The binder covers a patch on the Pirellulaceae response regulator rcp1 where a helix presents a phenylalanine among acidic side chains, and nearby loops offer hydrophobic groups and exposed backbone.

Target: MMDETKSLRILLIEDAEFEAEVFQRALRSCDFAHSMVRVANGEDALSLLRRERGYEDAEMPHVVLLDLHLPKMSGRDVLQAIRSDASLAHLFVIVCSASEEPNDVKQCYQASANAYITKPLGIVALREMMNKLGDFLLTVATLPPR

Starting minibinder: SRKEKFIELLKKHPDIIFSDDSLDELIEIAKKNGDEELAKEVEKLYDIPIDKKADHLIEVAKKLSKSSADRLAHMPQVIVEEHEEREKQ

Every structure and outcome here comes from computer prediction, with nothing measured. Each design modifies the best one so far, called the reference, and is compared with it. Changes always name binder residues.

## Design 1: F6L+I29V

Problem: F6 grazes target L121, and I29 rests on target F18. Does F6L+I29V affect binding at all?

Solution: Yes, predicted binding weakens greatly, and the binder can no longer be placed reliably. Both side chains shrink, which may loosen the interface or the binder's own fold.

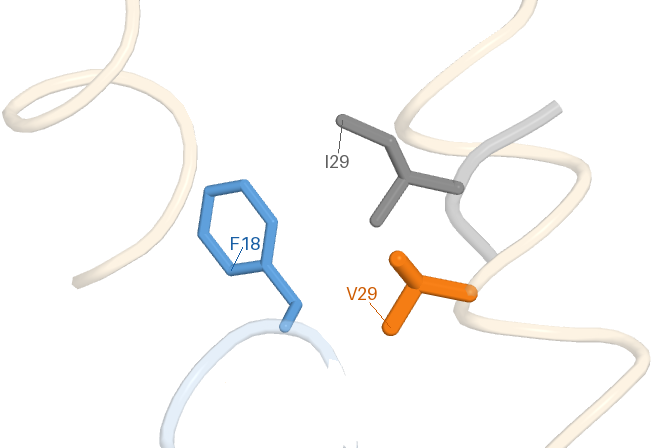
I29V, with the old side chain gray, the new one orange and target F18 blue. In every panel, a dashed line is a polar contact in that particular model; the text counts only contacts that most of the models share.

## Design 2: K66Y

Problem: K66 lies against target H69. Would binding suffer with K66Y?

Solution: Yes, it is predicted to suffer. No dependable pose emerges, but a bulky ring may fit poorly beside this target loop.

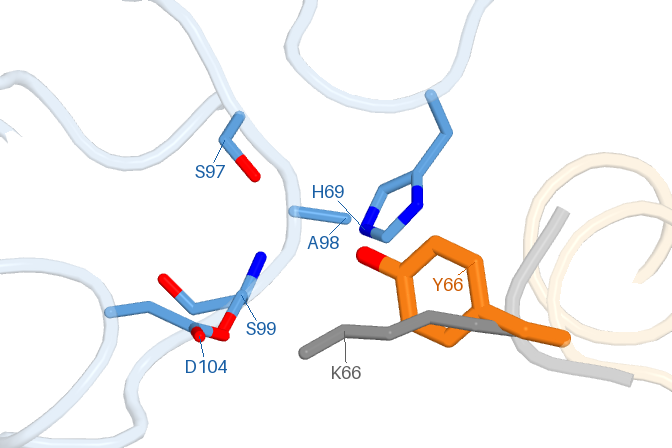
K66Y with target H69, S97 and A98.

## Design 3: S67A+H74Y

Problem: S67 has no steady partner. H74 touches target F18, E19 and L121, hydrogen bonding to E19 and the G122 backbone. Would S67A+H74Y make the complex more or less stable?

Solution: Less stable, the model predicts, with the pose uncertain. Tyrosine may be too large for histidine's niche, though S67A could contribute.

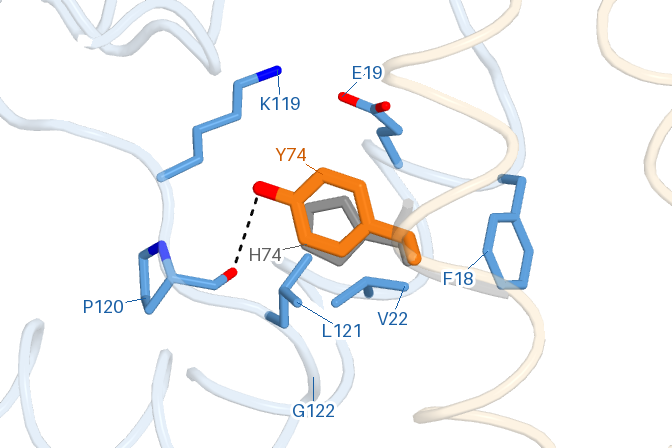
H74Y with target F18, E19 and L121.

## Design 4: S1E+D70E

Problem: S1 brushes target E100, and D70 meets target A98. Does S1E+D70E do anything to binding?

Solution: Yes, predicted binding weakens. The new contacts are unclear, though an added negative charge near target E100 could be repelled.

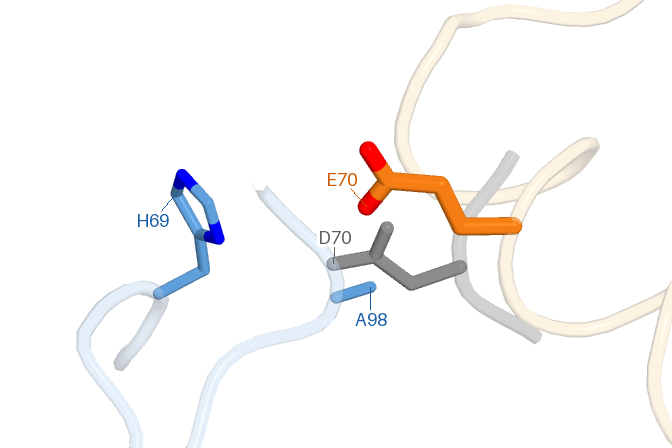
D70E with target H69 and A98.

## Design 5: V78N+E82K

Problem: V78 sits on target F18, and E82 forms a salt bridge with target R25. Would V78N+E82K hurt binding?

Solution: Yes, badly in the prediction, which finds no reliable pose. Polar asparagine probably suits the aromatic ring poorly, and lysine would face another positive charge.

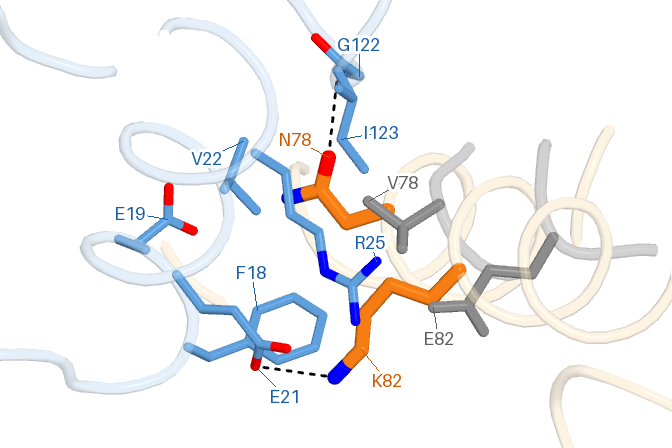
V78N+E82K with target F18, R25 and I123.

## Design 6: R71D

Problem: R71 forms a salt bridge with target D15. Is the complex more or less stable with R71D?

Solution: Far less stable, as modelled. The pose is unresolved, but aspartate probably turns attraction into repulsion near target D15 and E19.

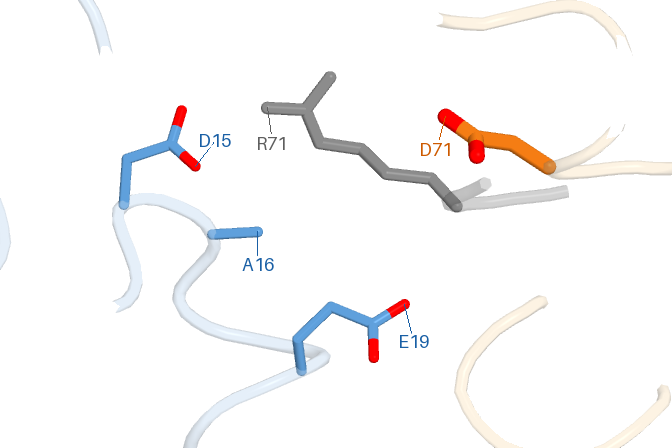
R71D laid onto the reference pose, with target D15, A16 and E19.

## Design 7: H74Q+E81P

Problem: H74 lies against target F18, E19 and L121. E81 covers target G122, I123 and V124, hydrogen bonding to the backbone of the latter two. Does H74Q+E81P matter for binding?

Solution: Yes, predicted binding falls steeply, leaving no clear pose. Proline cannot reproduce glutamate's hydrogen bonds and may distort binder helix 6, while glutamine may pack less well than histidine.

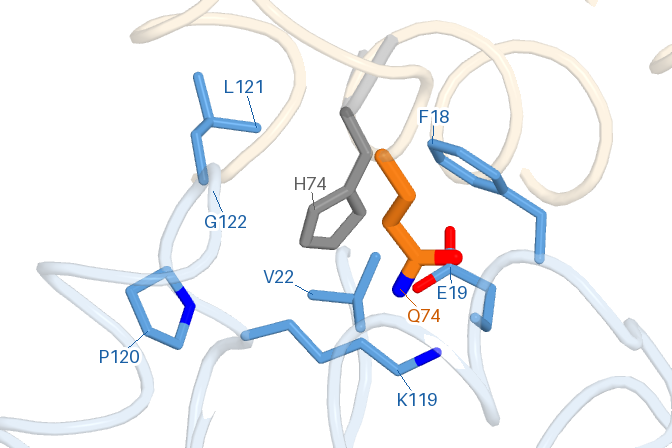
H74Q laid onto the reference pose, with target F18, E19 and L121.

## Design 8: R2Q+H74I+Q77A

Problem: R2 hydrogen bonds to target E100 and K119 and touches A98. R2, H74 and Q77 all lean on target L121. Would binding suffer with R2Q+H74I+Q77A?

Solution: Yes, a severe loss is predicted, without a trustworthy pose. Packing around L121 may unravel, though no single change can be blamed.

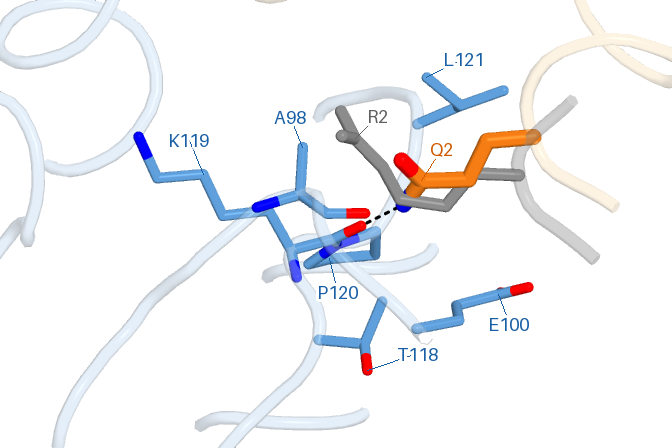
R2Q with target A98, E100, K119 and L121.

## Design 9: K32R+N33D+H74M

Problem: K32 pairs with target E17 and E21, N33 hydrogen bonds to the target's E17 and F18 backbone, and H74 bonds to target E19 and G122. Would K32R+N33D+H74M leave the complex more or less stable?

Solution: Much more stable by prediction, so this becomes the reference. R32 keeps the E21 bridge, and D33 keeps the backbone bonds while resting against target A16 and E17. M74 gives up histidine's hydrogen bonds and nestles among target F18, V22, K119 and L121. Flexible methionine may fit this greasy niche better than tyrosine, glutamine or branched isoleucine, but none is tested alone.

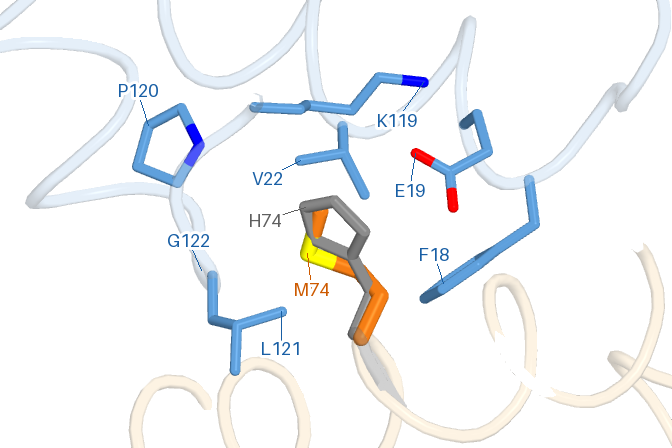
H74M with target F18, V22, K119 and L121.

## Design 10: K66P

Problem: K66 still rests on target H69. Does K66P alter binding?

Solution: Not really. It is predicted to be neutral, and the reference stays. P66 only skims H69, while binder D70 gains a hydrogen bond to it, perhaps compensating.

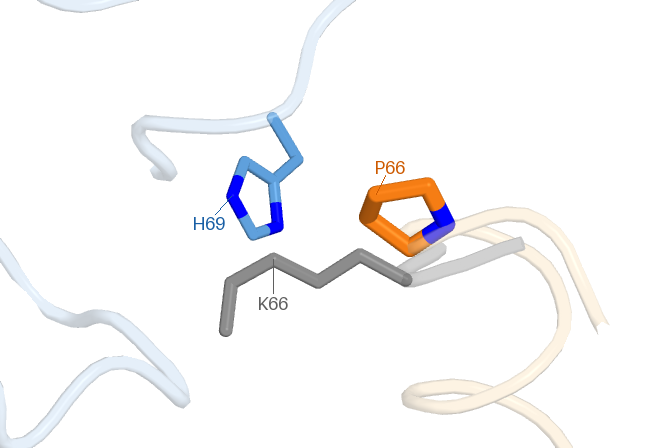
K66P with target H69.

## Design 11: E25R+S67K

Problem: Neither E25 in helix 3 nor S67 in helix 6 contacts the target steadily. Would E25R+S67K harm binding?

Solution: No, predicted binding improves, and both changes carry forward. Binder R25 forms a salt bridge with target E21, while K67 bridges to target D15 and hydrogen bonds to the H69 backbone. Matching these acids apparently outweighs two new like-charge encounters: binder R25 near target R25, and binder E82 near target E21.

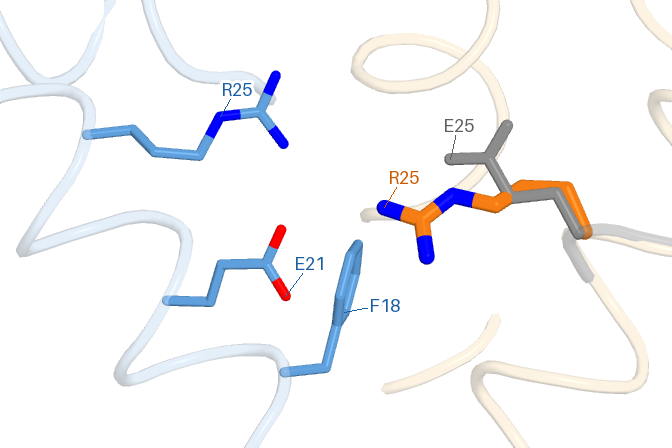
E25R with target F18, E21 and R25.

## Design 12: R71L

Problem: In this reference, R71 merely grazes target A16. Would the complex be more or less stable with R71L?

Solution: More stable in the model, making this the new reference. L71 settles against target F18. With binder K67 now serving target D15, the position seems free to bury more of the ring, which the earlier aspartate is ill suited to do.

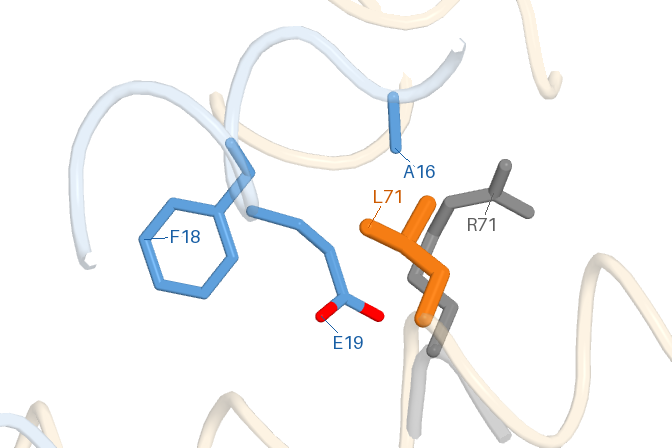
R71L with target A16, F18 and E19.

## Design 13: D33S+K66G+V78Y

Problem: D33 holds the target's E17 and F18 backbone, K66 touches target H69, and V78 meets target F18 and I123. Does D33S+K66G+V78Y affect binding?

Solution: Yes, predicted binding weakens sharply. S33 loses steady contact, and G66 scarcely reaches H69. Y78 spreads over target F18, V22, R25 and I123 and hydrogen bonds to E21 and R25, yet binder M74 loses target L121 and binder D70 loses target A98. Tyrosine may wedge the helix away, though the lost backbone bonds or glycine's flexibility could also be responsible.

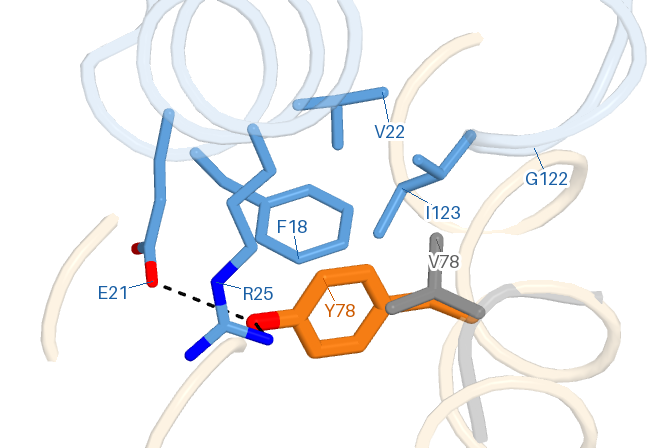
V78Y with target F18, E21, V22, R25 and I123.

## Design 14: D70S

Problem: D70 rests against target A98. Would binding suffer with D70S?

Solution: No, it is expected to hold steady, and the reference is unchanged. S70 hydrogen bonds to target E19 instead, apparently an even trade.

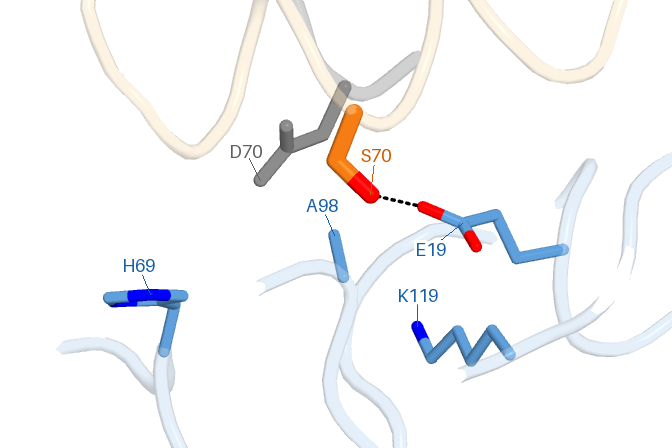
D70S with target E19, H69 and A98.

## Design 15: F6L+D70S+E81D

Problem: F6 brushes target L121, D70 touches target A98, and E81 grips the target's I123 and V124 backbone. Would F6L+D70S+E81D make the complex more or less stable?

Solution: Much less stable, as computed. The binder shifts, and none of the new residues holds a steady contact. Salt bridges to target E21 and D15 vanish, and binder M74 leaves target F18. Since D70S alone is neutral, suspicion falls on the others: aspartate may be too short to reach the backbone, and F6L may disturb the fold.

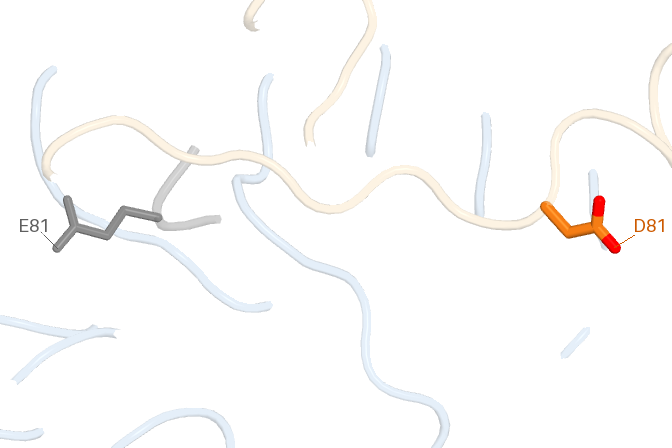
E81D, with the reference binder laid onto the new pose and no target residue near enough to draw.

## Design 16: R25Y+R32M+E81R

Problem: Binder R25 and R32 both bridge to target E21, while E81 bonds to the target's I123 and V124 backbone. Does R25Y+R32M+E81R do anything to binding?

Solution: Yes, it greatly weakens predicted binding, and no convincing pose remains. Tyrosine and methionine cannot form salt bridges, and arginine probably cannot replace glutamate as a hydrogen bond acceptor.

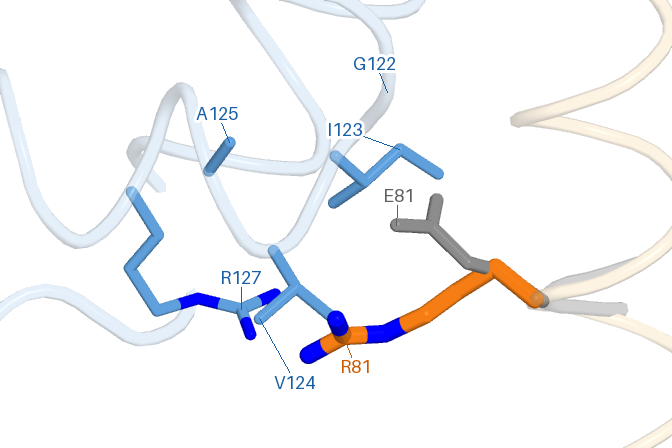
E81R laid onto the reference pose, with target G122, I123 and V124.

## What this target wants

The best is design 12, which carries E25R+K32R+N33D+S67K+R71L+H74M and is predicted to bind far better than the start.

Final sequence: SRKEKFIELLKKHPDIIFSDDSLDRLIEIAKRDGDEELAKEVEKLYDIPIDKKADHLIEVAKKLSKKSADLLAMMPQVIVEEHEEREKQ

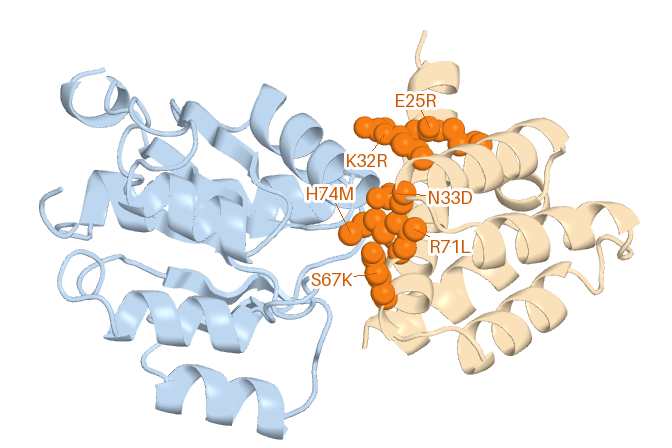
The final complex, with the target pale blue, the binder pale orange and side chains that differ from the start as orange spheres.

The predictions favor a hydrophobic collar around target F18, built from binder I29, L71, M74, M75 and V78, with M74 also reaching target V22 and L121. Around it they favor positive side chains facing the acids: binder R25 and R32 at target E21, and K67 at target D15. Binder E82 supplies the opposite charge for target R25.

They also favor hydrogen bond acceptors at exposed target backbone, with binder D33 at E17 and F18 and the longer E81 at I123 and V124. Binder R2 and Q77 complete the packing around target L121, while binder positions 66 and 70 tolerate some substitutions.

The predictions argue against an acid at binder position 71 and tyrosine at 66. Less certainly, since these changes come in groups, they disfavor smaller residues at 6 and 29, polar or bulky replacements at 74 and 78, and giving up glutamate at 81.